An arginine on a helix gives this target site its character: it offers a positive charge and a long side chain in a neighbourhood of mostly small polar and hydrophobic residues. The target is a DUF6916 domain-containing protein from Gammaproteobacteria, and the sequence used may be one domain of it. The binder is a nanobody. Residues are numbered sequentially along each chain as shown.

Target sequence: MDSYNFRNLTSIIGEKITVTDKQGNQVQLTLSSVTKNKIDGEQWEAFTASYIGSDGFHIPQGTYSFKHELFGEKQLFLVPNSQTSYETVVTRERANLAEA

Starting binder, the first baseline: QVQLQESGGGLVQAGGSLRLSCAVSGIPAGTYTMYWYRQAPGKQRELVAIINRGGVTVYADSAKGRFTISRDNTKNTVYLQMDNLKPEDTAVYYCNAFRGLVDYWGQGTQVTVSS

Backbone model:
């Protein structure tokens, strides 16, 4: 199971996440909220995680390494919403229902 | 070693209130996230409320405005205050502590809301 999921992220709202680009530059973002998206349900896992940075940097849209002790290291597509706010969106099919 | 014990369930009339408690032993207060789940007959278990180790709370839509999760670290106990109860809140309520990627579950407490 993917540890970057809705339930696990709710346990670390308010904590800092290390975001690293391909050159090894690192900044910290604060996880500010996690919200289920409308298609989330029995078949789909879908949620948006929102992050806040600082005025001292801006992260352009792209894929980055996100690291936290809870979920380890994940490659995630990051979309800026403002100078200091960002989001990642996850949409993935849940495990086969036949396994019930 | 680790034990979670729910209490405070029972029968209550619609519009009434109950306070559920989850007494925790075997893990230090303030180091775990607590979830409250509920499961009605014939339905899947659903999340009701969360209080994380930093004190941030999150509520399911069905609970917002009516339920309040809180924590007393001196008693290592987490509470779910349920107000304005409705028959559709009838379920077994479970507490679930999450620490270090490990889940600990209580046995559940029955809440029955009559009209």
């Amino acid at each position: 199971m993917d540890s970057y999921n809705f339930r696990n992220l709710t346990s670390i709202i308010g904590e800092k996440i290390t975001v690293t680009d391909k050159q090894g530059n690192q900044v910290q973002l604060t996880l500010s909220s996690v919200t289920k998206n409308k298609i989330d349900g029995e078949q789909w896992e879908a949620f948006t995680a929102s992050y806040i940075g600082s005025d001292g940097f801006h992260i352009p849209q792209g894929t980055y390494s996100f690291k936290h002790e809870l979920f380890g290291e994940k490659q995630l597509f990051l979309v800026p919403n403002s100078q200091t706010s960002y989001e990642t969106v996850v949409t993935r099919e849940r495990a086969n229902l036949a396994e019930a | 070693q680790v034990q979670l014990q729910e209490s405070g369930g029972g029968l209550v009339q619609a519009g009434g209130s109950l306070r559920l408690s989850c007494a925790v032993s075997g893990i230090p207060a303030g180091t775990y996230t607590m979830y409250w789940y509920r499961q009605a007959p014939g339905k899947q278990r659903e999340l009701v409320a969360i209080i994380n180790r930093g004190g941030v709370t999150v509520y399911a839509d069905s609970a917002k405005g009516r339920f309040t999760i809180s924590r007393d670290n001196t008693k290592n106990t987490v509470y779910l205050q349920m107000d304005n109860l409705k028959p559709e809140d009838t379920a077994v309520y479970y507490c679930n502590a999450f620490r270090g990627l490990v889940d600990y579950w209580g046995q559940g407490t029955q809440v029955t809301v009559s009209s």

The distinctive arginine is target R7. Around it lie F6, N8, T10, S11 and I12 on helices, I13, E42, E69 and L70 in loops, and E15 on a strand. In the starting model, binder D103 (CDR3) forms a salt bridge with R7, while Y35 (CDR1) packs against R7 and hydrogen-bonds to its backbone. F98 (CDR3) lies against R7, S11 and L70, and L101 (CDR3) also meets L70. T33 (CDR1) packs on S11. In CDR2, I50 packs on T10, N52 hydrogen-bonds to the backbone of T10 and I13, R53 pairs with E15, and V56 covers I13. All structures and outcomes here are computed, and no experiment has tested them.

The mutant D103I changes the CDR3 aspartate that forms a salt bridge with target R7. It is predicted to impair binding severely, so the starting design remains the baseline. The model no longer places I103 reliably at the interface. A likely reason is that isoleucine has no negative charge to offer the arginine.

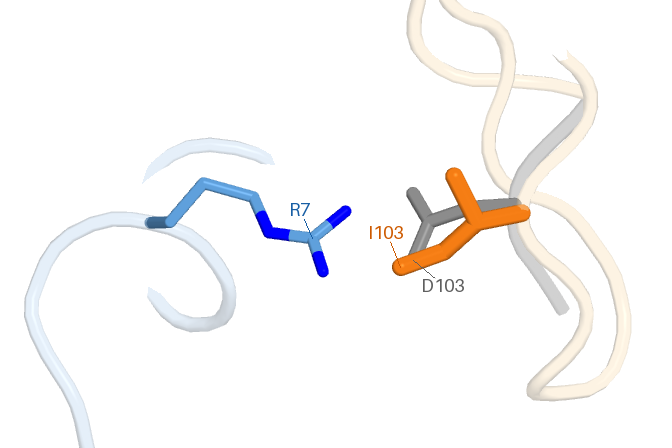
Close-up of D103I laid onto the baseline pose, with the old side chain in gray, the new one in orange and target R7 in blue. These views use one predicted model apiece and draw its polar contacts as dashes; the text follows the consensus of the predictions, so the two can differ.

The mutant I50T alters a CDR2 residue whose hydrophobic side chain packs on target T10. The result is a predicted gain, and I50T becomes the baseline. T50 itself makes only light contact with T10, but binder Y37 now hydrogen-bonds to R7 and V58 packs on T10. The smaller, more polar threonine probably suits a threonine neighbour better.

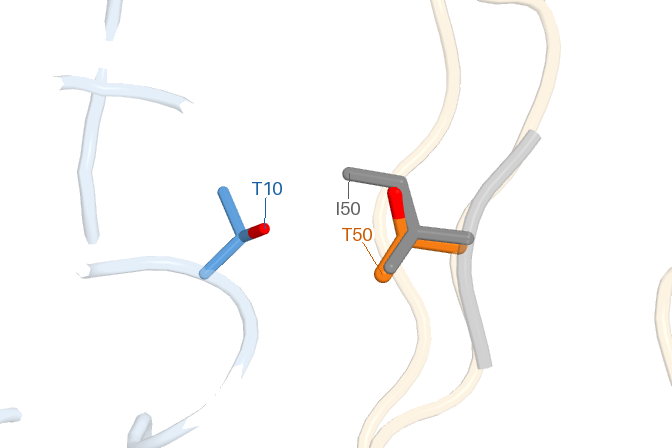
Close-up of I50T beside target T10.

The mutant N52Y replaces the CDR2 asparagine whose side chain hydrogen-bonds to the backbone of target T10 and I13 and which also packs on S11. This mutation is predicted to be highly damaging, and the baseline stands. No dependable arrangement is found for Y52. Tyrosine is much larger and lacks the amide group, which may leave those backbone bonds unmade.

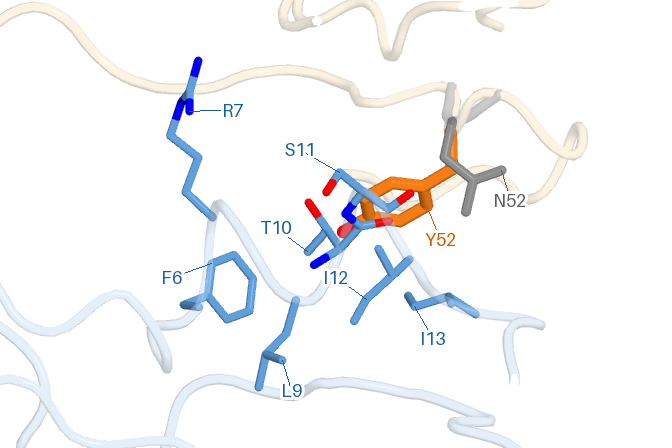
Close-up of N52Y laid onto the baseline pose, with target residues including T10, S11 and I13.

The mutant F98I works on the CDR3 phenylalanine that packs against target R7, N8, S11 and L70. Binding is predicted to diminish sharply, leaving the baseline unchanged. The model gives I98 no trustworthy position. Isoleucine is hydrophobic too, so the loss plausibly reflects the missing aromatic ring and its broad surface.

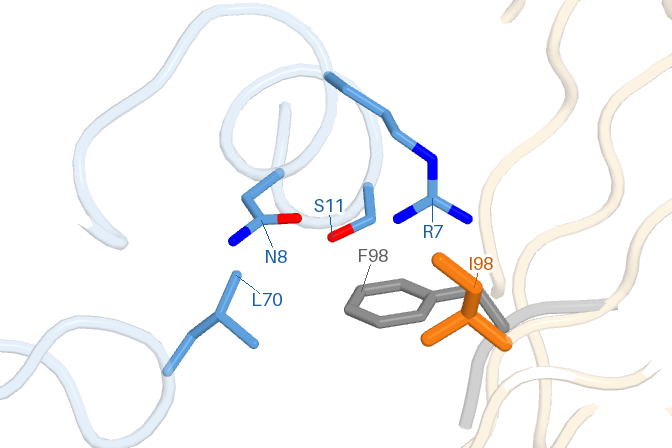
Close-up of F98I laid onto the baseline pose, near target R7, N8, S11 and L70.

The mutant R53L concerns the CDR2 arginine that forms a salt bridge with target E15. It brings a large predicted loss, and the baseline is kept. L53 has no confidently modelled contacts. Leucine carries no charge, so it cannot answer the glutamate, which is the simplest explanation.

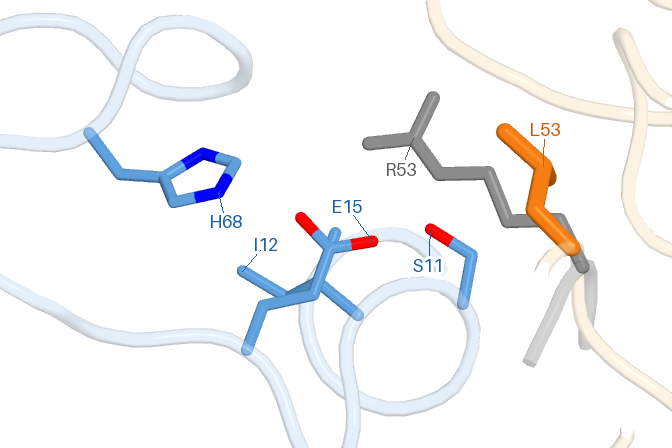
Close-up of R53L, with target S11, I12, E15 and H68 drawn.

The mutant R53H tests another side chain in place of the same arginine and its salt bridge to target E15. Again the change is predicted to be strongly damaging, and R53 stays in the baseline. The placement of H53 is too uncertain to read contacts from. Histidine is shorter than arginine and often uncharged near neutral pH, so it may be a poor partner for E15 from here.

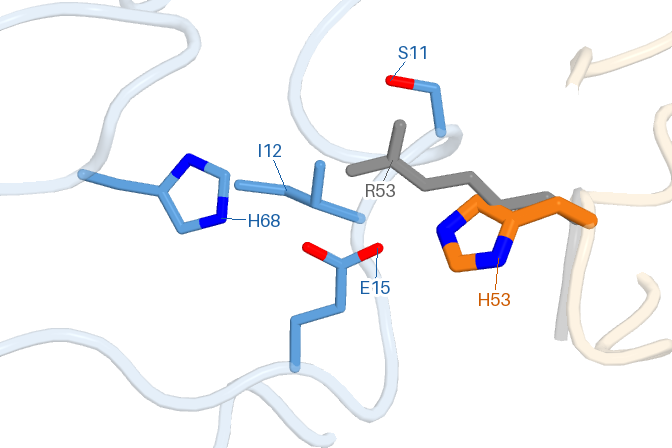
Close-up of R53H laid onto the baseline pose, with target S11, I12, E15 and H68 drawn.

The mutant T33S trims the CDR1 threonine that packs on target S11. Small as the mutation is, it is predicted to impair binding greatly, and the baseline does not move. The model finds no stable interface to assign to S33. Serine keeps the hydroxyl and loses only a methyl group, which suggests that this methyl matters to the packing.

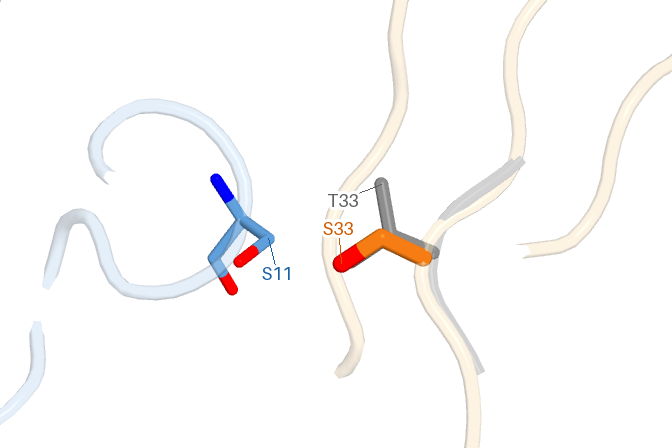
Close-up of T33S laid onto the baseline pose, beside target S11.

The mutant R53K exchanges the arginine paired with target E15 for lysine. Binding is predicted to be boosted by a wide margin, so I50T+R53K is the new baseline. K53 makes only slight contact with E15, however, and the listed contacts do not explain so large a gain. What can be said is that lysine preserves the positive charge that leucine lacks and histidine often lacks.

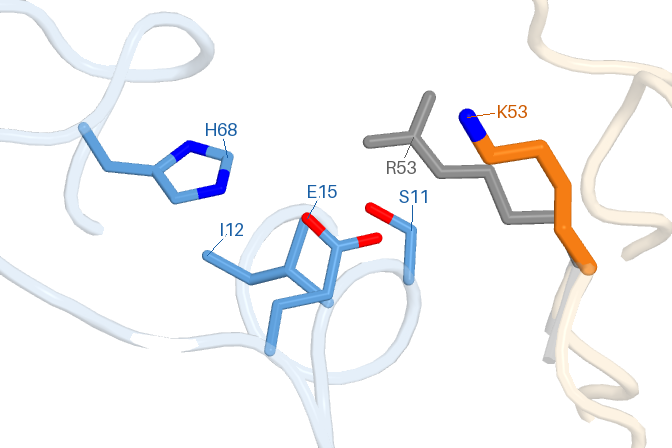
Close-up of R53K, with target S11, I12, E15 and H68 drawn.

The mutant T50H returns to the CDR2 position where T50 now both hydrogen-bonds to target T10 and packs on it. This is a large predicted loss, and T50 is retained in the baseline. H50 has no pose that can be relied on. Its ring is considerably bulkier than threonine, and the space beside T10 may not accommodate it.

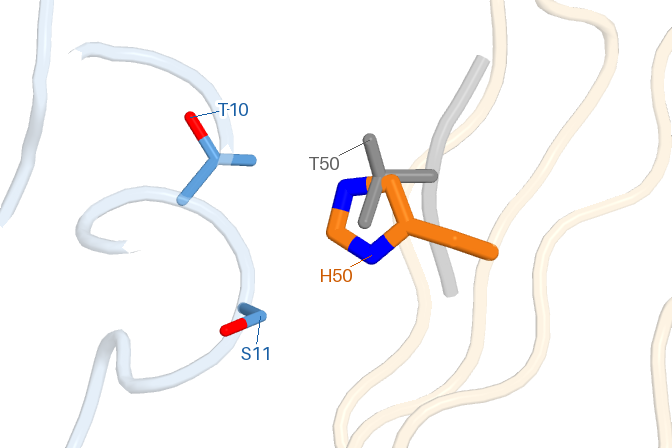
Close-up of T50H near target T10 and S11.

The mutant T50I puts the starting isoleucine back where T50 hydrogen-bonds to and packs on target T10. It is predicted to be severely damaging, and the baseline again keeps threonine. I50 still packs on T10, and K53 even gains a salt bridge with E15, but V58 loses its packing on T10. Isoleucine cannot form the side-chain hydrogen bonds open to threonine, a likely part of the cost.

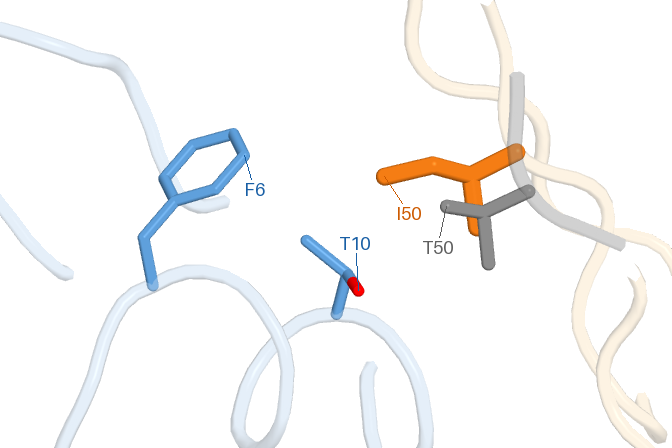
Close-up of T50I near target F6 and T10.

The mutant D103F places an aromatic ring where D103 forms its salt bridge with target R7. Binding is predicted to be much impaired, and the baseline holds. F103 cannot be positioned with confidence. As with isoleucine here, the negative charge is gone, and the ring does not appear to make up for it.

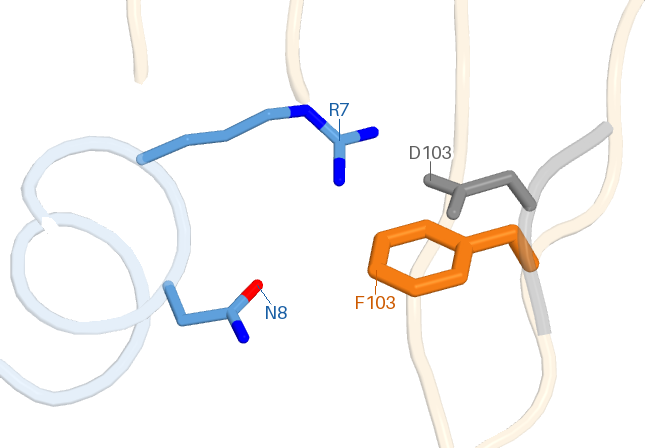
Close-up of D103F near target R7 and N8.

The mutant Y35F removes only the hydroxyl from the CDR1 tyrosine that packs on target R7 and hydrogen-bonds to its backbone. A large predicted loss follows, and Y35 remains in the baseline. F35 still packs on R7 but without the hydrogen bond, and framework residue L47 loses its packing on F6. The missing hydroxyl is the probable root of the problem, since the aromatic ring is preserved.

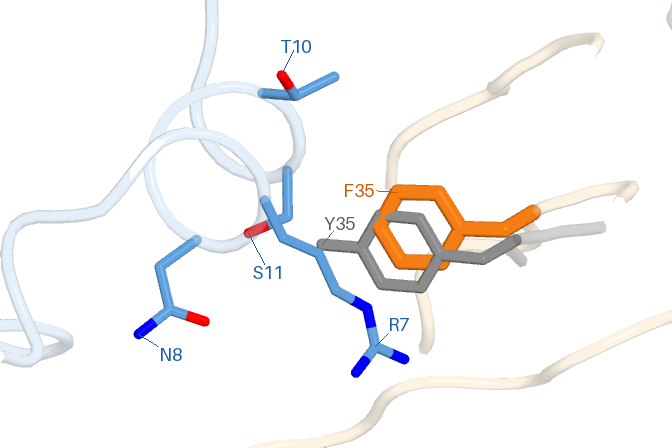
Close-up of Y35F near target R7, N8, T10 and S11.

The mutant T33I enlarges the CDR1 threonine that packs on target S11. It is predicted to diminish binding heavily, so the baseline is unaltered. The modelled position of I33 is not reliable. Isoleucine is larger than threonine and has no hydroxyl; together with the serine result, this hints at a narrow tolerance for size.

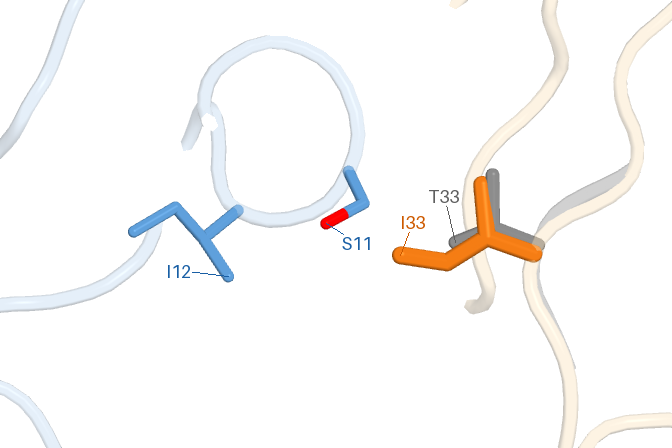
Close-up of T33I laid onto the baseline pose, near target S11 and I12.

The mutant G54H adds a side chain at a CDR2 glycine that has no steady contact with the target. The mutation is predicted to be advantageous, and I50T+R53K+G54H becomes the baseline. H54 hydrogen-bonds to target E15 and packs against it. A polar ring that can carry positive charge is a sensible neighbour for a glutamate, whereas glycine has no side chain to offer.

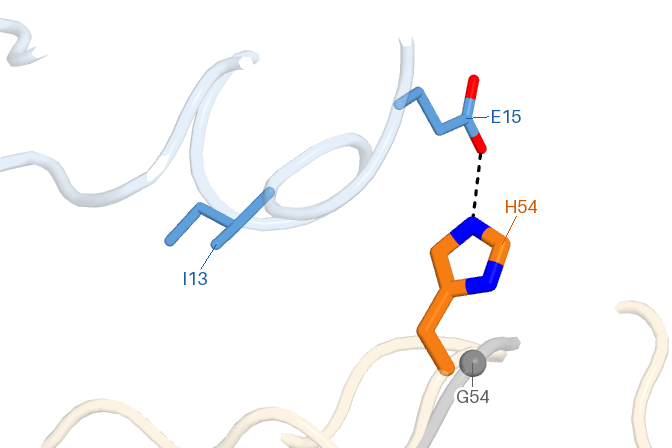
Close-up of G54H near target I13 and E15.

The mutant Y35D swaps the CDR1 tyrosine, with its packing on target R7 and hydrogen bond to the R7 backbone, for a short acidic residue. It is predicted to impair binding badly, and the baseline persists. D35 yields no convincing set of contacts. Although aspartate is charged oppositely to arginine, it lacks the reach and aromatic surface of tyrosine, which may outweigh that attraction.

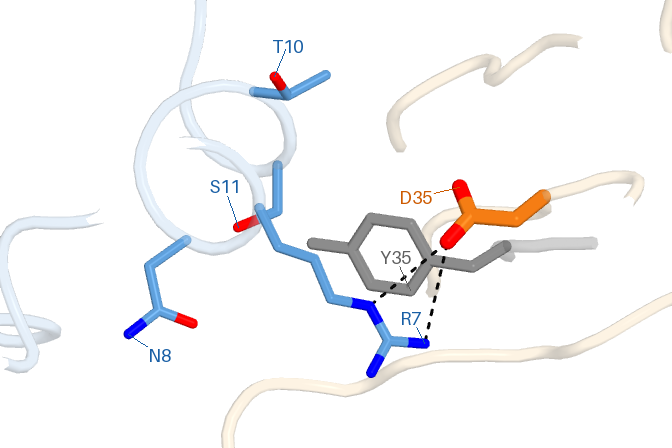
Close-up of Y35D near target R7, N8, T10 and S11.

The mutant G55N gives a side chain to another CDR2 glycine without steady target contact. The mutation is predicted to be tolerated, with binding about the same, and the baseline keeps G55. N55 makes no steady contact with the target either, which fits the neutral result.

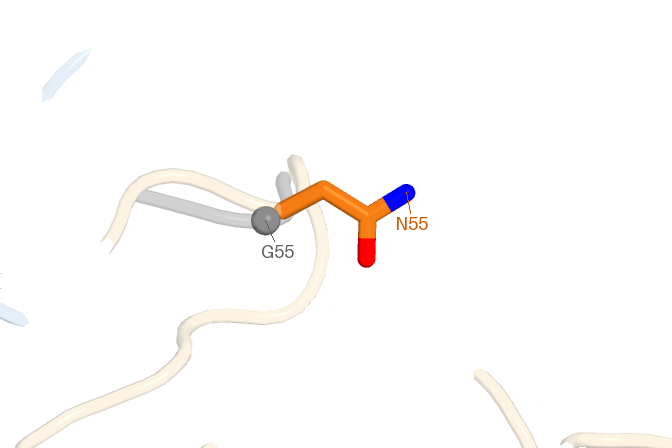
Close-up of G55N, where no target residue is close enough to be drawn.

The overall best is therefore I50T+R53K+G54H, with a large predicted gain over the start.

Final binder sequence: QVQLQESGGGLVQAGGSLRLSCAVSGIPAGTYTMYWYRQAPGKQRELVATINKHGVTVYADSAKGRFTISRDNTKNTVYLQMDNLKPEDTAVYYCNAFRGLVDYWGQGTQVTVSS

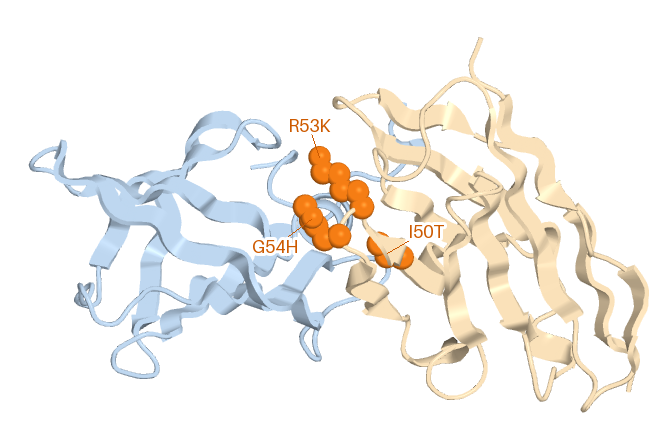
The whole final complex, with the target in pale blue, the binder in pale orange and the side chains that differ from the start as orange spheres.

The predictions favor a binder that meets R7 in two ways. An acidic residue at 103 supplies the salt bridge, and neither hydrophobic replacement is predicted to substitute for it. A tyrosine at 35 supplies both an aromatic ring and a hydroxyl; losing the hydroxyl alone is already predicted to be costly. In the final model N96 also hydrogen-bonds to R7, though no mutation tests it. Phenylalanine at 98 spans R7, S11 and L70, and the one aliphatic replacement tried is predicted to fail.

Along the T10 to I13 stretch, the site appears to want small or polar side chains of the right size. Threonine is favored at 50 over isoleucine and histidine, and at 33 over both serine and isoleucine. Asparagine at 52 reaches the backbone of T10 and I13, and bulky tyrosine is a poor exchange. V56, V58, L47 and L101 add hydrophobic packing in the final model, but they are untested.

Near E15, the predictions favor positive charge at 53, with lysine ahead of arginine for reasons the contacts leave open. In the final model the steady contacts with E15 come from H54, not K53. Histidine thus helps at 54 but not at 53, so position matters as much as residue type. Position 55 seems to offer little either way. The changes to avoid are those that strip charge from 103 or 53, remove the tyrosine at 35, or add bulk at 33, 50 or 52.